A phenylalanine, flanked by proline and glycine in a loop, marks this site on a dehydratase from Nocardia. The binder is a nanobody, numbered sequentially along its chain. All structures and outcomes here are computed, not measured.

Target: MAPENPDAGPLVVDGLEGLRGAAGAVLGPTNWVLIDQQRIDGFAEVTGDHQWIHVDVERAKSSPFGSTIAHGYLTLALCNLFLPQLIDVRNVSMGVNYGADRVRFPAPVAAGSRVRGSGEILACTDVPGGVQATIRVTVEIEGSAKPACVVDKLSRWIE

Starting nanobody: QVQLQESGGGLEQPGGSLRLSCATSGVSSDFVVMGWYRQAPGKQRELVATFLYGVITKYADFVEGRFTISRDNAKNTVYLQMNGLRPEDTAVYYCHAIALDDDDDGWLFYWGQGTQVTVSS

Structure prediction before any mutation:
Amino acid sequence: MAPENPDAGPLVVDGLEGLRGAAGAVLGPTNWVLIDQQRIDGFAEVTGDHQWIHVDVERAKSSPFGSTIAHGYLTLALCNLFLPQLIDVRNVSMGVNYGADRVRFPAPVAAGSRVRGSGEILACTDVPGGVQATIRVTVEIEGSAKPACVVDKLSRWIE
Amino acid sequence: QVQLQESGGGLEQPGGSLRLSCATSGVSSDFVVMGWYRQAPGKQRELVATFLYGVITKYADFVEGRFTISRDNAKNTVYLQMNGLRPEDTAVYYCHAIALDDDDDGWLFYWGQGTQVTVSS
């Protein structure tokens, strides 16, 4: 089934059989998400990563970025915020965040920037009780030619 | 080799203006950060203005709207227009850049040699 509109929402997939046939699909982009200082501070609090470049607003004004920057791992963590906006696998019992193969953080995300996700299904493979998709997710930064994060995300859907 | 070369410094009166230029040479055009720092005698180097991703500008609080950073991508040059100069703006002004131009090493940091700005008291 052809998508409604390039900006209309996730790729809808019917069950595991539909997922097995989805390799090669291009996903997104999602809507923009604001990466403000409150979000960065929250990530610092729950992970314990309080390095000054993320949380010390006054000191970071003198950094090369002129501001604080988000943790690289925050941009990776956003991939599961983006995933349901990229793909909607129906008629399954659950989705599982199994892992990631390759992760790179090319460009930092300055506080106040917006990011969004896009993706491509690279492969789908059978696993016990389900199907695993390898989805390359790219976290884009508004106004940047380089992404914040590129990850080959391993997502499983269980029947 | 990427090199940064500043120009446009000089002597000026209070209230006057100067335009600093920072030309890049070499093959890199993938700057994440380009900007200006300054260092007055006996003081630490401090950020004046910066471009993030080539589009987002940030200014130090002491600029107070007097300076404007801009760029000309065709000439690989970043400018700092300095208006309303004050004696406390007297410093060596340095161009700074962070680039993504190596598959293996990530971020590369560059500094220019500096250009002197002197504002008479």

Each trial edits the best design so far and is compared with it.

## Trial 1: Tyr53→Ile

Problem: The binder's Tyr53, in CDR2, hydrogen-bonds to the target's backbone at Pro108 and Ala110 and rests against Ile141 and Ser144. What does isoleucine do here?

Solution: The predicted effect is negative. The complex cannot be placed with confidence, so new contacts are unknown. Isoleucine probably lacks the reach and hydrogen bonding this spot needs. Tyr53 stays.

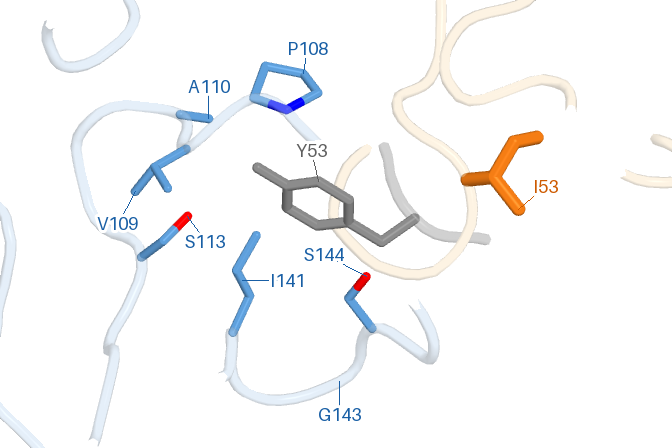
Tyr53→Ile near the target's Pro108, Ala110 and Ile141, with the old side chain gray, the new orange and target residues blue. Throughout, dashed lines are the polar contacts of just the one model drawn; a bond that most other predictions lack is treated as absent in the text.

## Trial 2: Leu52→Met

Problem: Leu52, in the binder's CDR2, lies against the target's Phe65. How does flexible methionine compare?

Solution: The predicted effect is neutral. Met52 touches the target's Ala110 instead, while the binder's Tyr53 loses its bond to that residue. Gains and losses seem to cancel, and Leu52 remains.

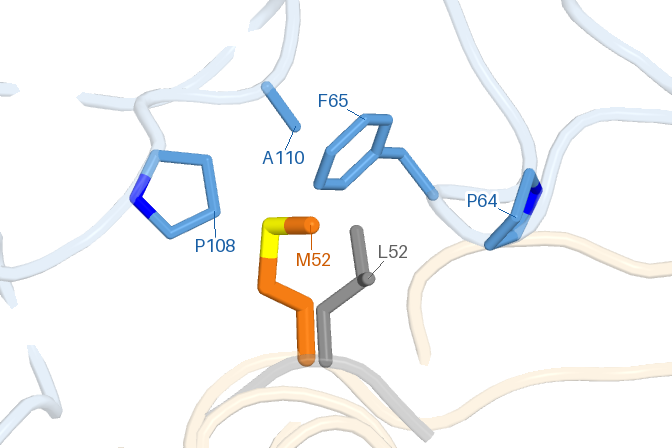
Leu52→Met with the target's Phe65 and Ala110.

## Trial 3: Val33→Leu

Problem: In CDR1, the binder's Val33 contacts the target's Pro64 and Phe65. What follows from one more carbon?

Solution: The predicted effect is positive, and Leu33 is carried forward. It touches only Phe65, but the binder's framework Tyr37 gains hydrogen bonds to the target's backbone at Pro64 and Gly66, while the binder's Thr50 loses one. The longer side chain may seat this target loop better.

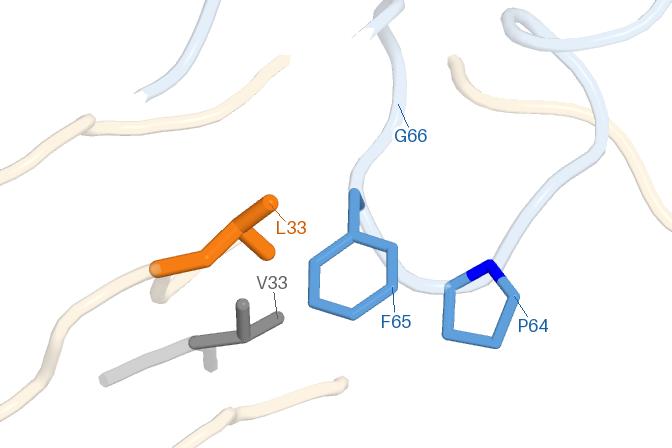
Val33→Leu beside the target's Pro64, Phe65 and Gly66.

## Trial 4: Met34→Ile

Problem: The binder's Met34, in CDR1, has no lasting contact with the target. Does isoleucine change anything?

Solution: The predicted effect is negligible. Ile34 also stays clear of the target, which probably explains the indifference. Met34 is retained.

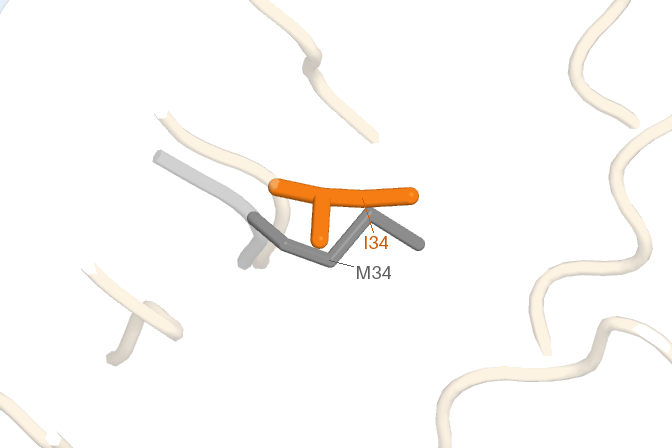
Met34→Ile, with no target residue close enough to draw.

## Trial 5: Leu100→Ser

Problem: Leu100, in the binder's CDR3, leans on the target's Ala107 and Lys146. What happens with small, polar serine?

Solution: Serine has a positive predicted effect and is adopted. It still touches Lys146 and adds a hydrogen bond to the backbone of the target's Pro106. A polar group may suit this spot between backbone and a charged side chain, though that bond does not persist in every later model.

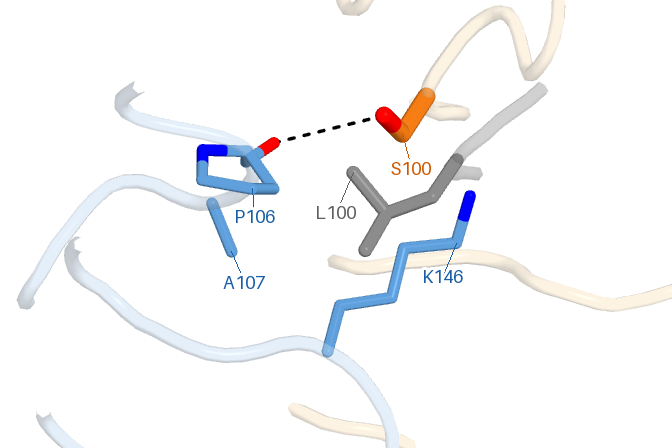
Leu100→Ser with the target's Pro106, Ala107 and Lys146.

## Trial 6: Ile98→Phe

Problem: The binder's Ile98, in CDR3, sits against the target's Pro64 and Phe65. How does an aromatic ring fare?

Solution: The predicted effect is positive, so Phe98 joins the design. It contacts the target's Phe65 and Pro108, spanning two loops. A flat, nonpolar ring plausibly fits well between an aromatic neighbor and a proline.

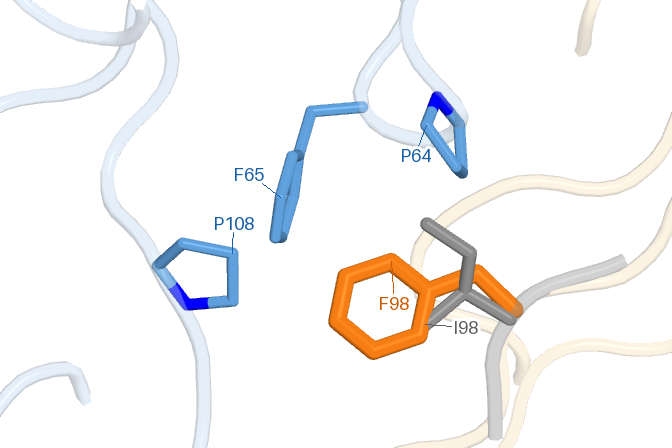
Ile98→Phe among the target's Pro64, Phe65 and Pro108.

## Trial 7: Asp101→Glu

Problem: Asp101, in the binder's CDR3, only grazes the target's Pro106 and Lys146. Does a longer acid matter?

Solution: The predicted effect is neutral. Glu101 merely brushes Lys146, apparently too loosely for the extra length to count. Asp101 stays.

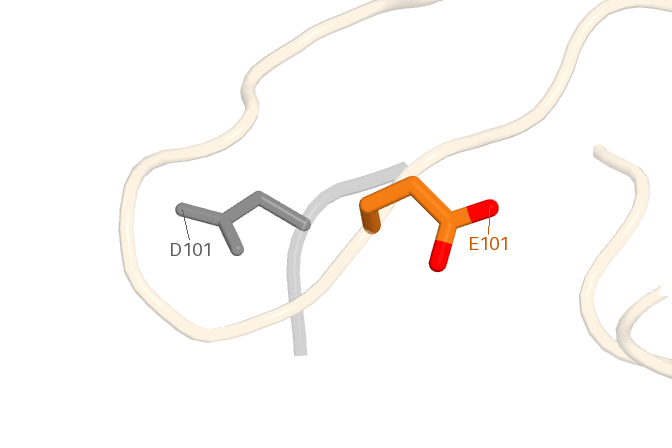
Asp101→Glu, with no target residue near enough to show.

## Trial 8: Val32→Phe

Problem: The binder's Val32, in CDR1, touches the target's Pro108. What comes of a much larger side chain?

Solution: Phe32 is kept, as its predicted effect is positive. The ring covers the target's Ala107, Pro108 and Lys146, and the salt bridge to that lysine passes from the binder's Asp102 to Asp105. Wider nonpolar coverage is the likely benefit.

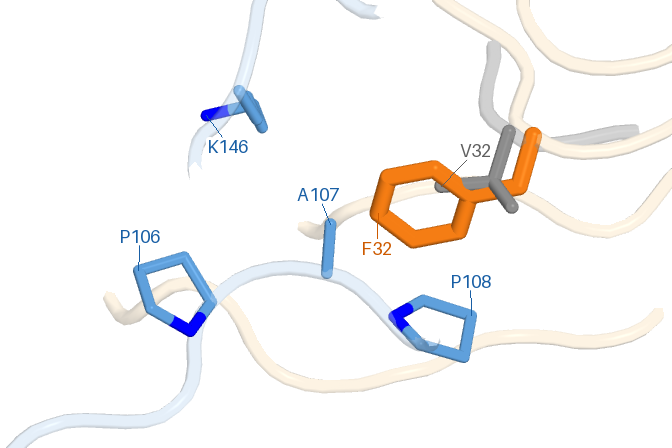
Val32→Phe with the target's Ala107, Pro108 and Lys146.

## Trial 9: Phe109→Ser

Problem: Phe109, in the binder's CDR3, rests on the target's Pro64 and Phe65. What does serine do in its place?

Solution: The predicted effect is strongly negative. Ser109 makes no stable contact, and the binder's Tyr37 loses contacts with the target's Ser63 and Gly66. Removing the ring probably leaves this loop poorly supported. Phe109 remains.

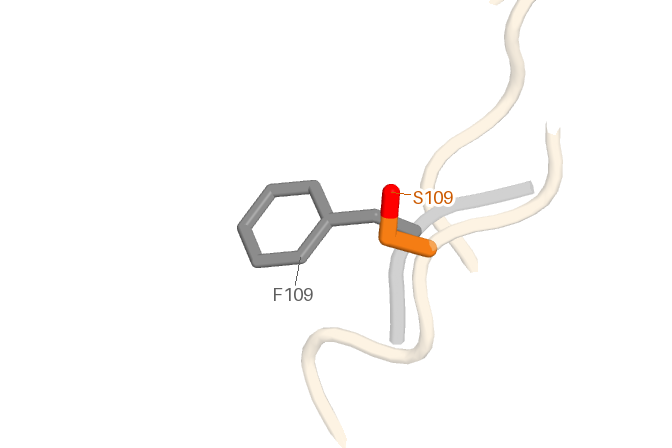
Phe109→Ser, with the old binder laid onto the new pose and no target residue close enough to draw.

## Trial 10: His96→Lys

Problem: The binder's His96, in CDR3, touches the target's Pro64 and hydrogen-bonds to its backbone. How does lysine compare?

Solution: Lysine's predicted effect is strongly negative, so His96 stays. The pose shifts, Lys96 finds no lasting partner, and the binder's Tyr37 loses hydrogen bonds to the target's Ser63 and Gly66. A flexible, charged chain seems unable to replace a compact ring that both packs and bonds.

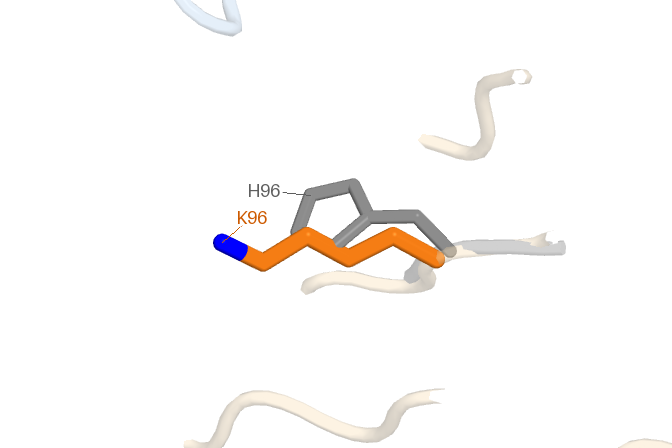
His96→Lys, with the old binder overlaid on the new pose and no target residue near enough to show.

## Trial 11: Trp107→Met

Problem: Trp107, in the binder's CDR3, contacts the target's Phe65, Ile69, Ala107 and Pro108 and hydrogen-bonds to the Pro106 backbone. What happens with methionine?

Solution: The predicted effect is strongly negative. Of those partners, Met107 keeps only Pro108, and the binder's Asp105 loses its salt bridge to the target's Lys146. Methionine lacks tryptophan's broad face and ring NH, probably both useful here. Trp107 is retained.

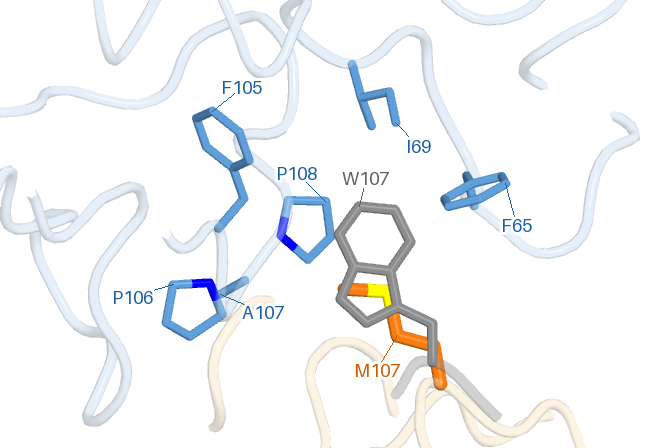
Trp107→Met amid the target's Phe65, Ile69, Pro106, Ala107 and Pro108.

## Trial 12: Leu33→Met

Problem: The binder's Leu33 lies against the target's Phe65. Does an unbranched chain behave differently?

Solution: The predicted effect is neutral, and Leu33 stays. Met33 also meets Phe65, suggesting that either nonpolar side chain longer than valine will serve.

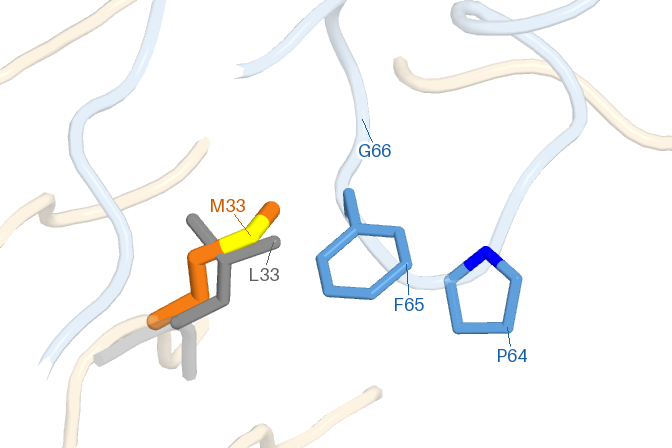
Leu33→Met beside the target's Pro64, Phe65 and Gly66.

## Trial 13: Phe98→Tyr

Problem: The binder's Phe98 contacts the target's Phe65 and Pro108. What does an added hydroxyl do?

Solution: Its predicted effect is strongly negative. Tyr98 keeps both partners, and although the binder's Trp107 loses touch with the target's Ala107, the contacts hardly explain so large a drop. The hydroxyl may be buried without a hydrogen-bond partner. Phe98 remains.

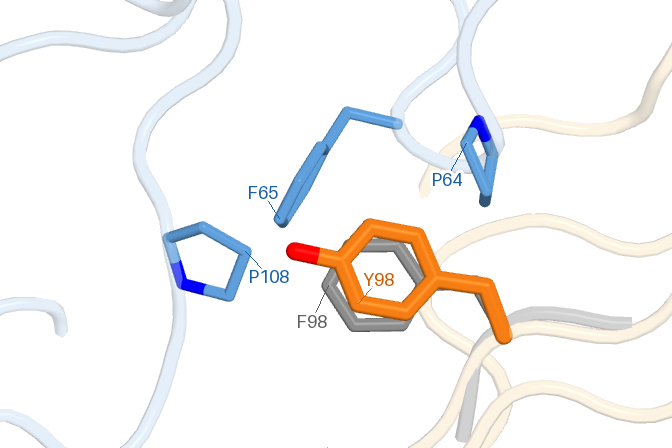
Phe98→Tyr among the target's Pro64, Phe65 and Pro108.

## Trial 14: Asp30→Gly

Problem: Asp30, in the binder's CDR1, touches the target's Lys146. What follows from removing its side chain?

Solution: The predicted effect is negligible. Gly30 loses the contact, perhaps cheaply because the binder's Asp105 already pairs with that lysine. Asp30 stays.

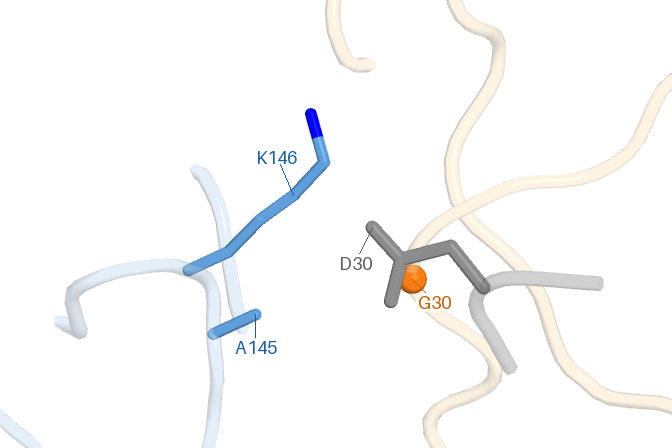
Asp30→Gly near the target's Ala145 and Lys146.

## Trial 15: Tyr53→Glu

Problem: The binder's Tyr53 still bonds to the target's backbone at Pro108 and Ala110, and lies against Ile141, Gly143 and Ser144. How does glutamate fare?

Solution: The predicted effect is strongly negative, and no reliable pose emerges. Charged glutamate cannot donate hydrogen bonds to backbone carbonyls. Together with the isoleucine result, this suggests the spot needs both ring and hydroxyl. Tyr53 is retained.

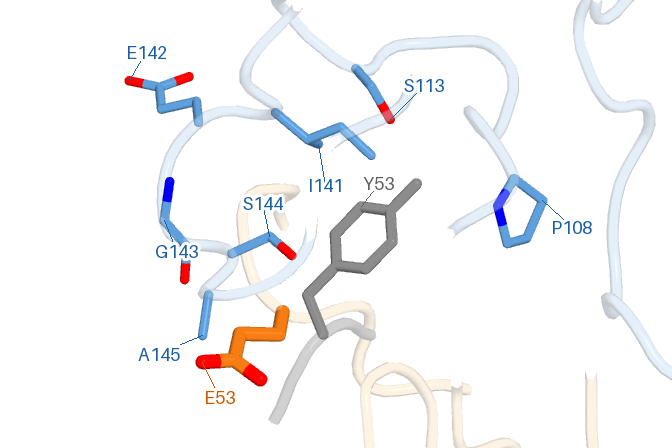
Tyr53→Glu with the target's Pro108, Ile141, Glu142 and Ser144.

## What this target wants

The best design overall carries Val32→Phe, Val33→Leu, Ile98→Phe and Leu100→Ser. Its modelled interface is confident, and it is predicted to bind far better than the starting nanobody.

Final nanobody: QVQLQESGGGLEQPGGSLRLSCATSGVSSDFFLMGWYRQAPGKQRELVATFLYGVITKYADFVEGRFTISRDNAKNTVYLQMNGLRPEDTAVYYCHAFASDDDDDGWLFYWGQGTQVTVSS

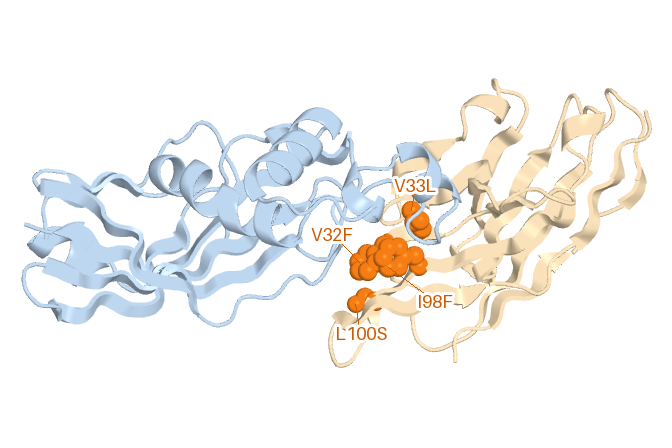
The final complex, with the target pale blue, the binder pale orange and side chains that differ from the start as orange spheres.

The predictions favor rings around the target's Pro64, Phe65 and Pro108: phenylalanine at binder positions 32, 98 and 109, and tryptophan at 107. They also favor binder rings that hydrogen-bond to the target's backbone, namely Tyr53, His96 and Trp107. Framework Tyr37 makes such bonds too, though it is untested. Binder position 33 prefers leucine or methionine, and position 100 prefers serine to leucine. The edits tried at binder positions 30, 34, 52 and 101 make little predicted difference.

The predictions argue against removing the binder's rings at 53, 96, 107 or 109, whether for smaller or charged side chains, and against adding a hydroxyl to its ring at 98.